Interviewer: A tryptophan stands out in this site, in a loop it shares with prolines and lysines. Its protein is the target, bacterial isopentenyl-diphosphate Delta-isomerase: MEEWDIYDKYRIKKGKVVTRGDTLNADEFHLVIHVAIINSNNQLLIQQRQPFKKGWPNLWDITVGGTAQAGETSQQAAERELFEELGYAFDFTTIRPHFTINFQRGFDDYYILKAEVDLTKLTLQETEVQNVKWAYKDEIVTLIQSKQFIPYHFSVIDMIFDMKDQLGIFSS

The starting design is a 66-residue minibinder: SKTLEEYIEEAKEVLQEEIEEEFGDDVENVEVEYRVLANKGKLYVIASVFKDGNMVSAVSTEIKLQ

Backbone model:
């Protein structure tokens, strides 16, 4: 049974743990992470969700994402999800999210990695991921518009590509 | 003895109930598109839920023949 730490609105752990699927109270939040891997050709590694996934079945998504388990740091959750879903090992201990988005039920940390990943050597988690590919930003926008991609705001996709080279809000 | 169409309609009913639970009273303000997907020897019905032309949810259920 998957368990989650609960945070308050200031992102301080409340000491409460809930089980995946439990309804959160209005002042209760959990931590989500996303990892985006971009190669030197400016393509994002995207995954296609399995058709039997409960939410957003069969749609394309960014590289990996998931909820942090109880006792995990954001970095530990990012490392675990990337390895579990794609079989790709990467050490997150010294990096911070490039940005964090508050959403209704929590905090969503985005990590952007620059890496050359050989897709033929990945081990896809059969319960989560059916396919992977490299995609240009324009391809992702087209997939969103044709309802084949999870409907992120286009500005989130833009931020992932724009912020890949450094932390912060400045272009140089 | 059930036809494929009857299995599909049963799956749509399951998904409609899930959508009604998810959206509550707001279900009157969404449009649902259903499609059948064949994948690795299995059949699914996928429902995509739209509000004002924007996809806001998607769910699926497997069609189990016989």
């Amino acid at each position: 049974m998957e368990e989650w730490d609960i945070y308050d609105k200031y992102r301080i752990k409340k000491g409460k743990v809930v089980t995946r699927g439990d309804t959160l109270n209005a002042d209760e939040f959990h931590l989500v992470i996303h990892v985006a891997i971009i190669n030197s050709n400016n393509q994002l590694l995207i995954q296609q969700r399995q058709p039997f996934k409960k939410g957003w079945p069969n749609l394309w998504d960014i590289t990996v994402g998931g909820t942090a388990q109880a006792g995990e740091t954001s970095q530990q959750a990012a490392e675990r999800e990337l390895f579990e879903e794609l079989g790709y090992a990467f050490d997150f201990t010294t990096i911070r999210p490039h940005f964090t988005i508050n959403f209704q039920r929590g905090f969503d940390d985005y990590y952007i990695l620059k890496a050359e990943v050989d897709l033929t050597k990945l081990t896809l988690q059969e319960t989560e991921v059916q396919n992977v590919k490299w995609a240009y930003k324009d391809e992702i926008v087209t997939l969103i518009q044709s309802k084949q991609f999870i409907p992120y705001h286009f500005s989130v996709i833009d931020m992932i590509f724009d912020m890949k080279d450094q932390l912060g809000i400045f272009s140089s | 003895s059930k036809t494929l169409e009857e299995y599909i309609e049963e799956a749509k009913e399951v998904l409609q109930e899930e959508i009604e639970e998810e959206f509550g009273d707001d279900v009157e303000n969404v449009e649902v598109e259903y499609r059948v997907l064949a994948n690795k020897g299995k059949l699914y019905v996928i429902a995509s839920v739209f509000k004002d032309g924007n996809m806001v949810s998607a769910v699926s259920t497997e069609i189990k023949l016989q």

How should I read your answers?

Designer: Every structure and binding outcome here is computed, with nothing measured. Each variant is compared with the reference, the best design so far.

Interviewer: Y44, on the binder's second strand, rests against the target's P51 and F52. Is the Y44V variant predicted to bind more weakly or more strongly?

Designer: Much more weakly, by prediction. Valine reaches only F52, and the binder's L37 and N39 lose their contacts. Its R35 and I46 now meet P51, and its E18 forms a salt bridge with the target's K54, but these don't compensate. The ring probably helps seat the binder.

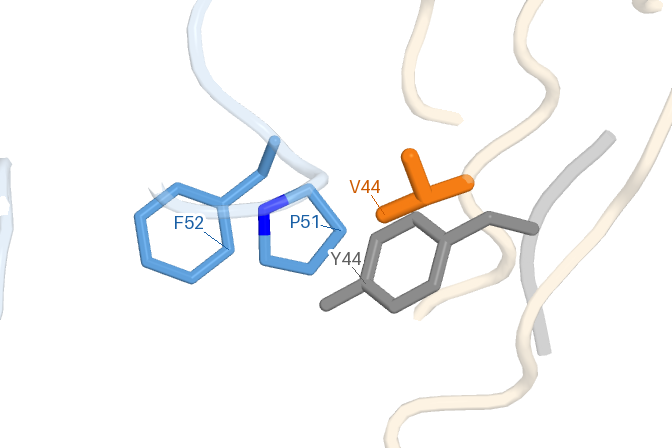
Y44V beside the target's P51 and F52, with the old side chain gray, the new one orange and target residues blue. Here and below, any dashes link polar atoms that lie close in one sampled model; the text goes by what most predictions agree on, which may be fewer bonds.

Interviewer: I46, on the same strand, touches the target's N58. What would you anticipate from I46V?

Designer: A steep predicted decline, with no reliable binding pose. Valine is just one carbon smaller, so the fit here seems exacting.

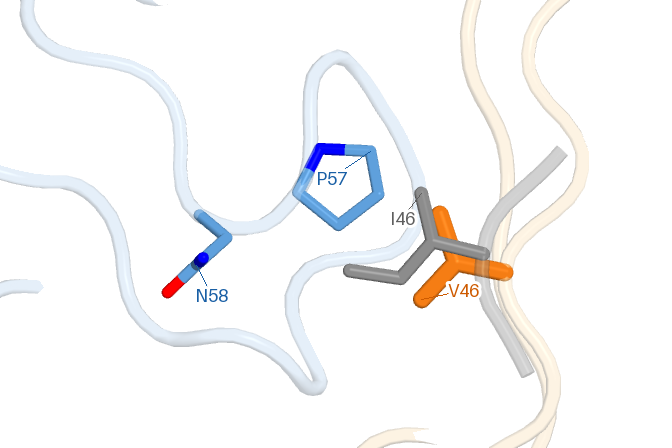
I46V with the target's P57 and N58.

Interviewer: L37, on the first strand, lies against the target's P51 and N58. True or false: L37F weakens predicted binding.

Designer: True, and severely. The binder finds no convincing placement. A rigid ring may not fit where the leucine sits.

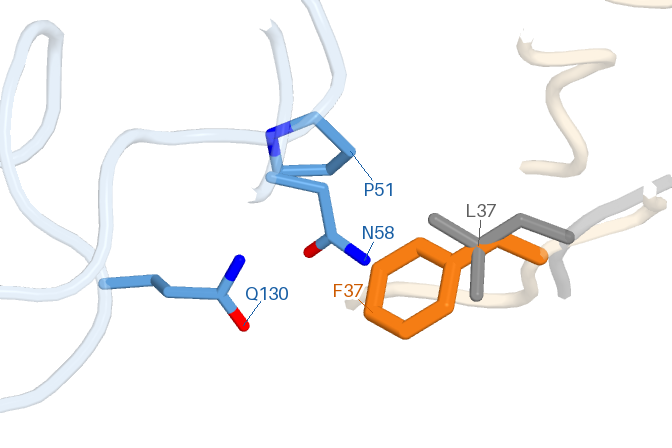
L37F with the target's P51, N58 and Q130.

Interviewer: Nearby, N39 touches the target's P51. Is N39H better, worse or the same?

Designer: Better, by prediction, so it becomes the reference. Histidine keeps P51, hydrogen-bonds to the target's Q50 and touches its Q130. A polar ring plausibly suits a proline flanked by glutamines.

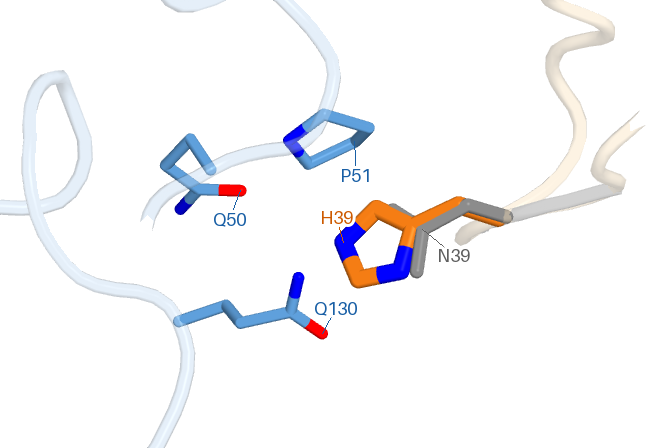
N39H with the target's Q50, P51 and Q130.

Interviewer: Now L37R with M55E. L37 meets the target's P51 and N58, while M55, on the third strand, nestles among its W56, L59, K147 and P151. Is the pair an upgrade?

Designer: No, a major predicted downgrade, without a dependable pose. Both changes put charge where a greasy side chain packed, and this variant can't apportion the blame.

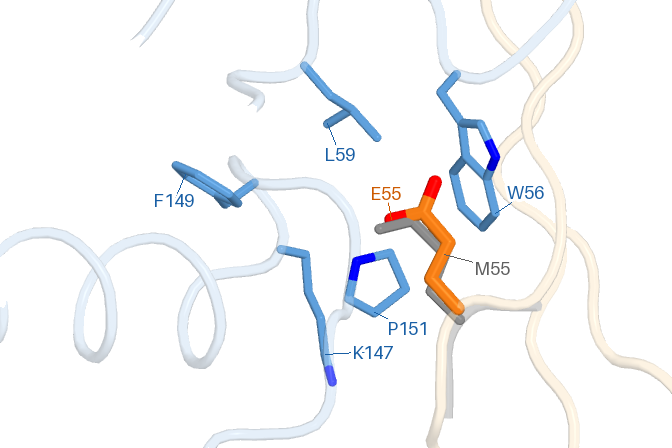
M55E, with the variant laid onto the earlier design's pose, beside the target's W56, L59, K147, F149 and P151.

Interviewer: S60, on the third strand, hydrogen-bonds to the backbone of the target's P51 and touches its P57. How would you categorise S60V?

Designer: Strongly affinity-reducing, in the prediction. Valine touches F52 and P57 but has no hydroxyl for that bond, which is the likely problem. The binder's Y44 also loses P51, and its I46 shifts from N58 to P57.

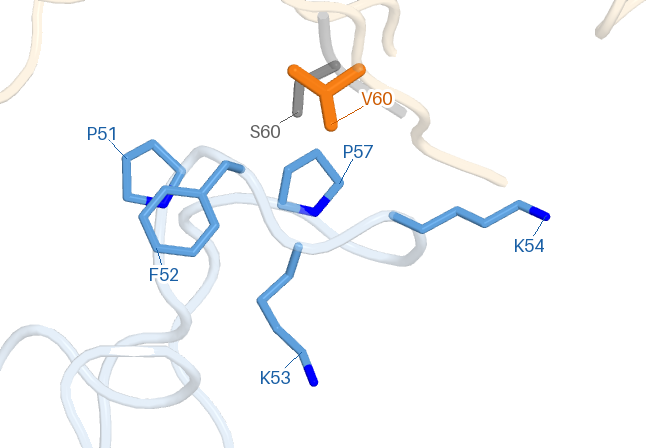
S60V with the target's loop from P51 to K54, and P57.

Interviewer: Next come R35Y and F50L together. R35, on the first strand, has no lasting target contact, and F50, on the second, leans on the target's K147. Is predicted binding weaker or stronger?

Designer: Stronger, most likely, and both changes join the reference. Y35 hydrogen-bonds to the target's N58, while L50 keeps the K147 contact. The new bond is an appealing explanation, but either change could be responsible.

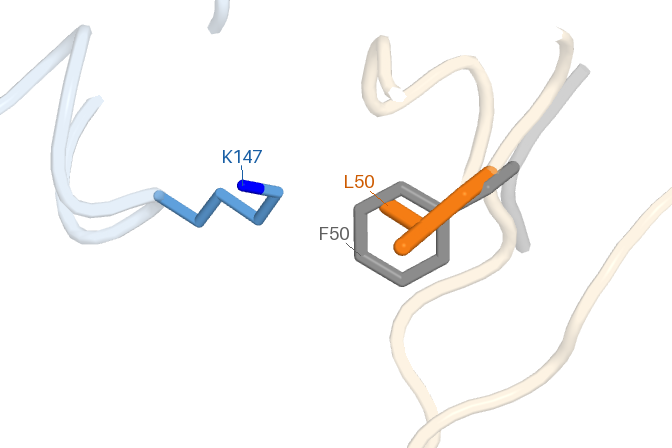
F50L beside the target's K147.

Interviewer: H39 engages the target's Q50, P51 and Q130. A58, on the third strand, touches the target's W56 and pairs with it backbone to backbone. What do you expect from H39M with A58L?

Designer: A sharp predicted decline, leaving no trustworthy pose. Methionine can't reproduce histidine's hydrogen bond, and leucine may crowd the backbone pairing. Either could be at fault.

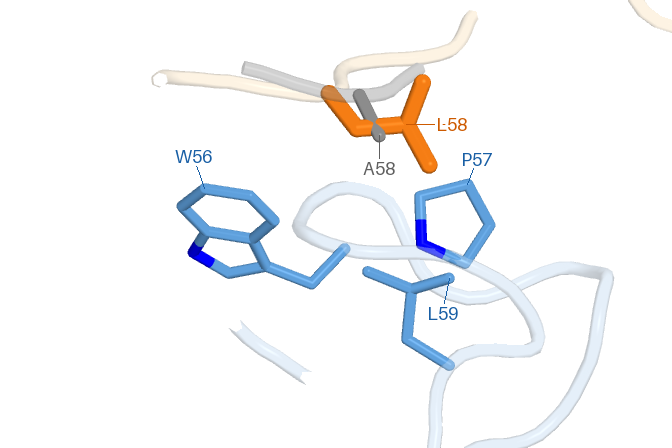
A58L with the target's W56, P57 and L59.

Interviewer: The binder's L50 contacts the target's K147. True or false: L50Y is expected to make a weaker binder.

Designer: True, it is modelled as weaker. Tyrosine still meets K147, but the binder's M55 loses the target's L59 and P151. The larger side chain may disturb how that methionine sits.

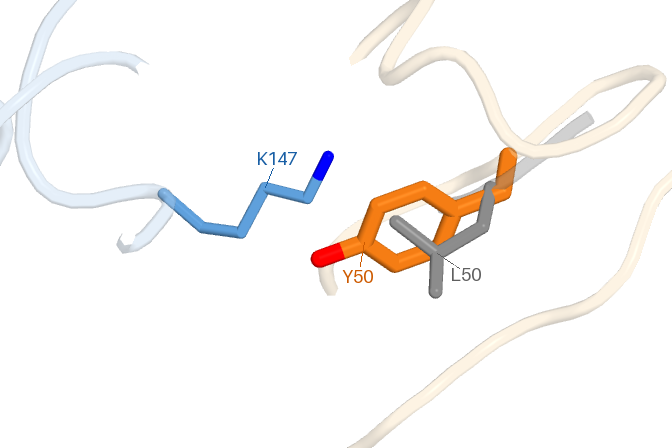
L50Y beside the target's K147.

Interviewer: Take M55 itself, among the target's W56, L59, K147 and P151. Is M55V better, worse or the same?

Designer: Far worse in predicted binding. Valine retains only K147. Short and branched, it apparently can't reach the nonpolar surfaces that the long, flexible methionine covers.

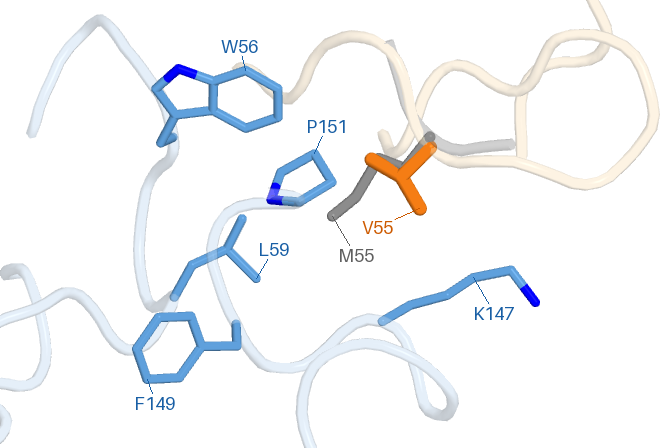
M55V with the target's W56, L59, K147, F149 and P151.

Interviewer: V45, on the second strand, makes no consistent contact with the target. Is V45L an upgrade?

Designer: Yes, a predicted upgrade, and it is carried forward. Leucine makes no consistent contact either, so the contacts don't explain it. Neighbouring side chains on a strand point opposite ways, so it might improve the binder's own packing behind Y44 and I46.

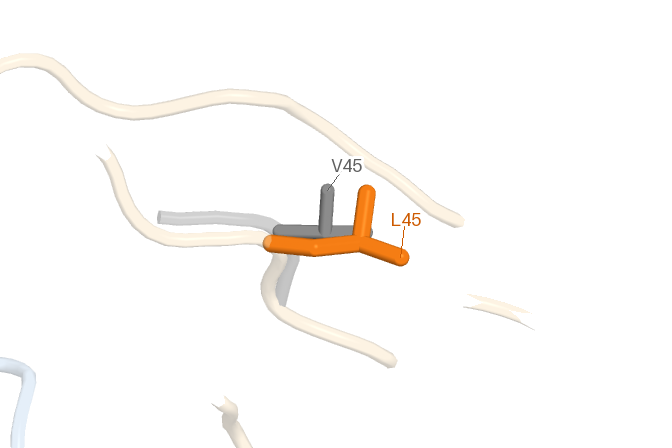
V45L, with no target residue close enough to be drawn.

Interviewer: Y35 hydrogen-bonds to the target's N58, and L50 touches its K147. Where do you class Y35L with L50F?

Designer: As affinity-reducing, by computation. F50 still meets K147, while L35 has no stable hold on the target. The lost hydrogen bond may matter, though the returning phenylalanine could contribute too.

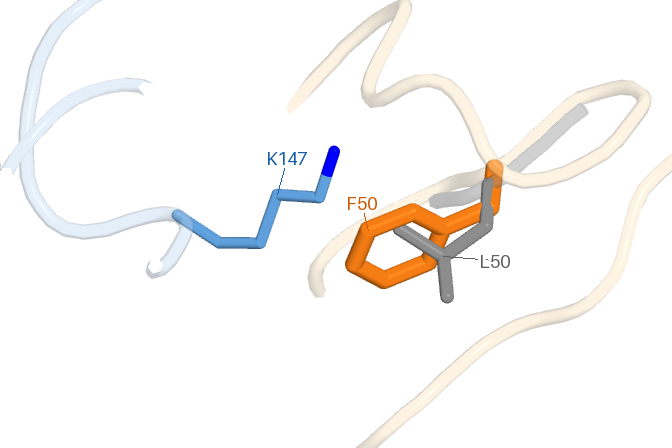
L50F beside the target's K147.

Interviewer: And Y35W alone, again replacing the tyrosine bonded to the target's N58? Is its modelled binding weaker or stronger?

Designer: Weaker, most likely. Tryptophan only grazes N58. That suggests an aromatic ring is not enough, and that the placement of tyrosine's hydroxyl matters.

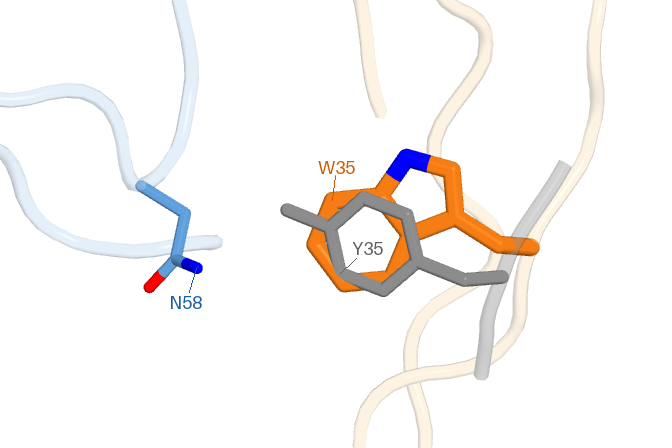
Y35W beside the target's N58.

Interviewer: What would you anticipate from M55E by itself, replacing the methionine against the target's W56, L59, K147 and P151?

Designer: A large predicted decline, with no credible pose, even though L37 is intact. The nearby lysine might seem to invite an acid, but the patch is largely nonpolar, and burying a carboxylate there is probably costly.

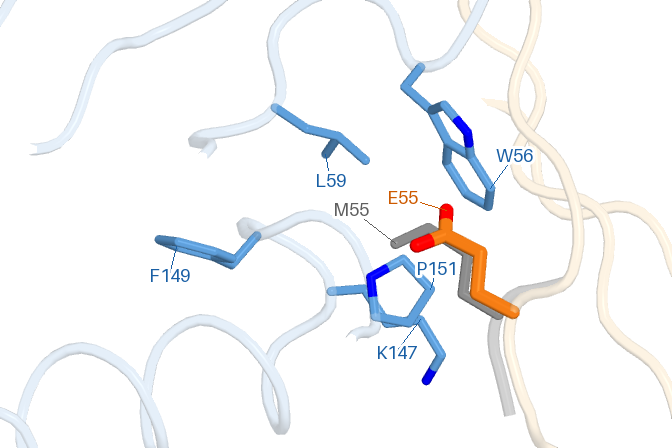
M55E with the target's W56, L59, K147, F149 and P151.

Interviewer: Back to S60, which bonds to the target's P51 backbone and touches its P57. True or false: S60F weakens computed binding.

Designer: True, and by a wide predicted margin. Phenylalanine touches the target's F52, K53 and P57, and the binder's A58 also picks up P57. As with valine, though, the hydrogen bond is gone, and extra packing doesn't seem to replace it.

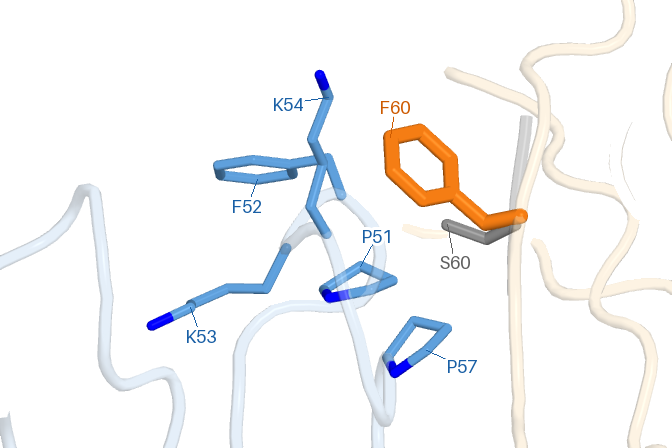
S60F with the target's loop from P51 to K54, and P57.

Interviewer: Is S60N, replacing that same hydrogen-bonding serine, better, worse or the same?

Designer: Predicted to be worse, though the drop is smaller than for valine or phenylalanine. Asparagine keeps the bond to the target's P51 backbone and touches F52 and P57. I infer that the bond matters, and so does serine's small size.

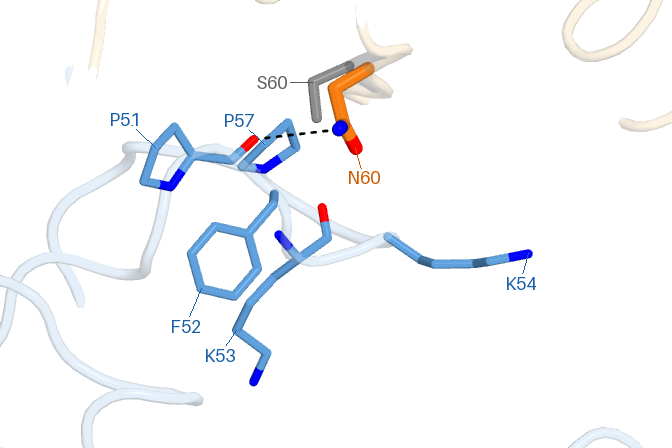
S60N with the target's loop from P51 to K54, and P57.

Interviewer: A58 touches the target's W56 and shares a backbone hydrogen bond with it. Is A58I an upgrade?

Designer: No, a heavy downgrade in the prediction. Isoleucine touches the target's W56, P57 and L59, but the backbone bond disappears. Its bulk probably holds the chains apart, which would also fit the earlier variant carrying leucine here.

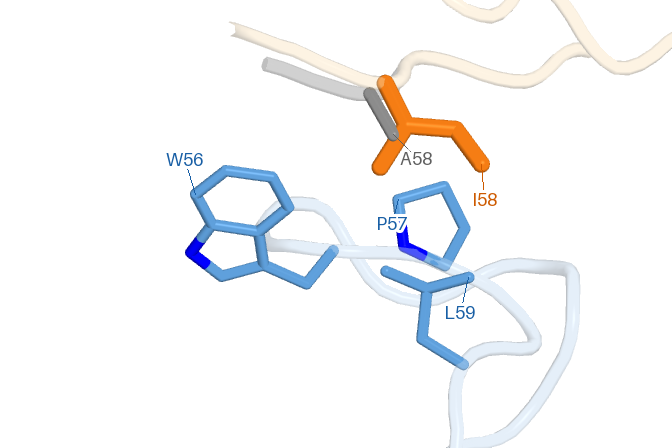
A58I with the target's W56, P57 and L59.

Interviewer: I46 sits against the target's N58. Which category does I46W fall into?

Designer: Affinity-reducing, as modelled. Tryptophan hydrogen-bonds to the target's P57 backbone and touches P57 and L59, and the binder's H39 gains a bond to Q130. But the binder's Y35 loses its bond to N58, and its L37 loses P51. Given the valine result, isoleucine seems well sized for this spot.

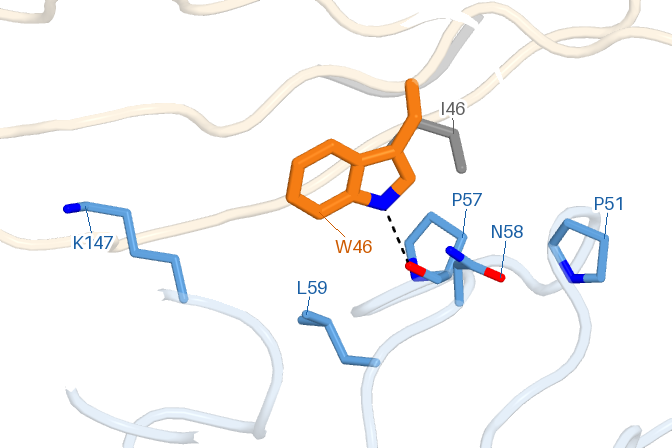
I46W with the target's P51, P57, N58, L59 and K147.

Interviewer: Y44 lies against the target's P51 and F52. Is Y44R predicted to bind more weakly or more strongly?

Designer: More weakly, the prediction suggests. Arginine keeps both contacts and adds a hydrogen bond to the P51 backbone, yet the binder's H39 loses the target's Q50 and Q130. As with valine, replacing the ring seems to unsettle the neighbouring strand.

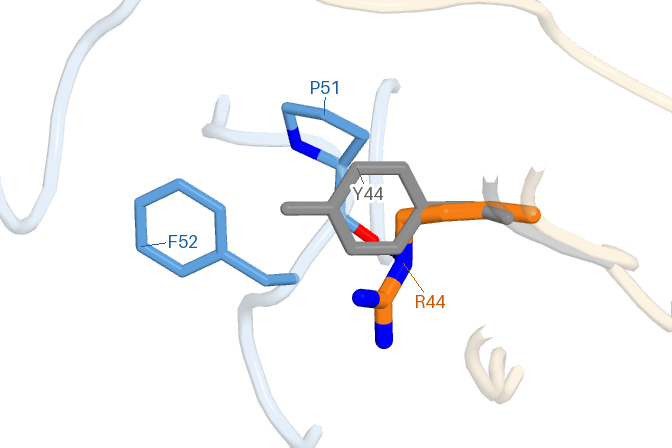
Y44R with the target's P51 and F52.

Interviewer: Which design comes out best overall?

Designer: The one carrying R35Y, N39H, V45L and F50L: SKTLEEYIEEAKEVLQEEIEEEFGDDVENVEVEYYVLAHKGKLYLIASVLKDGNMVSAVSTEIKLQ

It is predicted to bind far better than the starting design, and its modelled interface is confident.

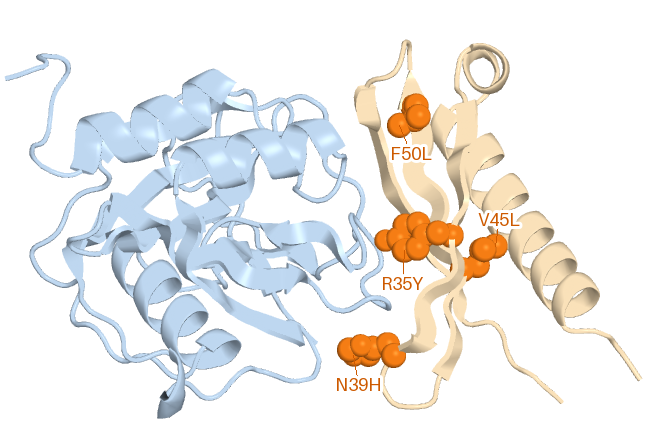
The whole final complex, with the target pale blue, the binder pale orange and the side chains that differ from the start as orange spheres.

Interviewer: So what does this target want from a binder?

Designer: The predictions favor a three-stranded face fitted closely to the target's stretch from Q50 to L59. On the binder's third strand, they favor a small alanine at 58, allowing backbone pairing with the target's W56, and a small hydrogen-bond donor, serine, at 60 for the P51 backbone. Position 55 needs a long, uncharged side chain, methionine, to span the target's W56, L59, K147 and P151.

Around the target's P51, F52 and N58, they favor the binder's L37, Y44 and I46, with H39 and Y35 supplying hydrogen bonds to the target's Q50 and N58. Leucine is preferred over tyrosine at binder position 50, and over valine at 45, away from the interface.

Avoid bulk at binder positions 58 and 60, an acid or a short side chain at 55, a phenylalanine at 37, losing the ring at 44, and resizing 46. New contacts tend not to improve predicted binding when they cost a backbone hydrogen bond or displace a neighbour.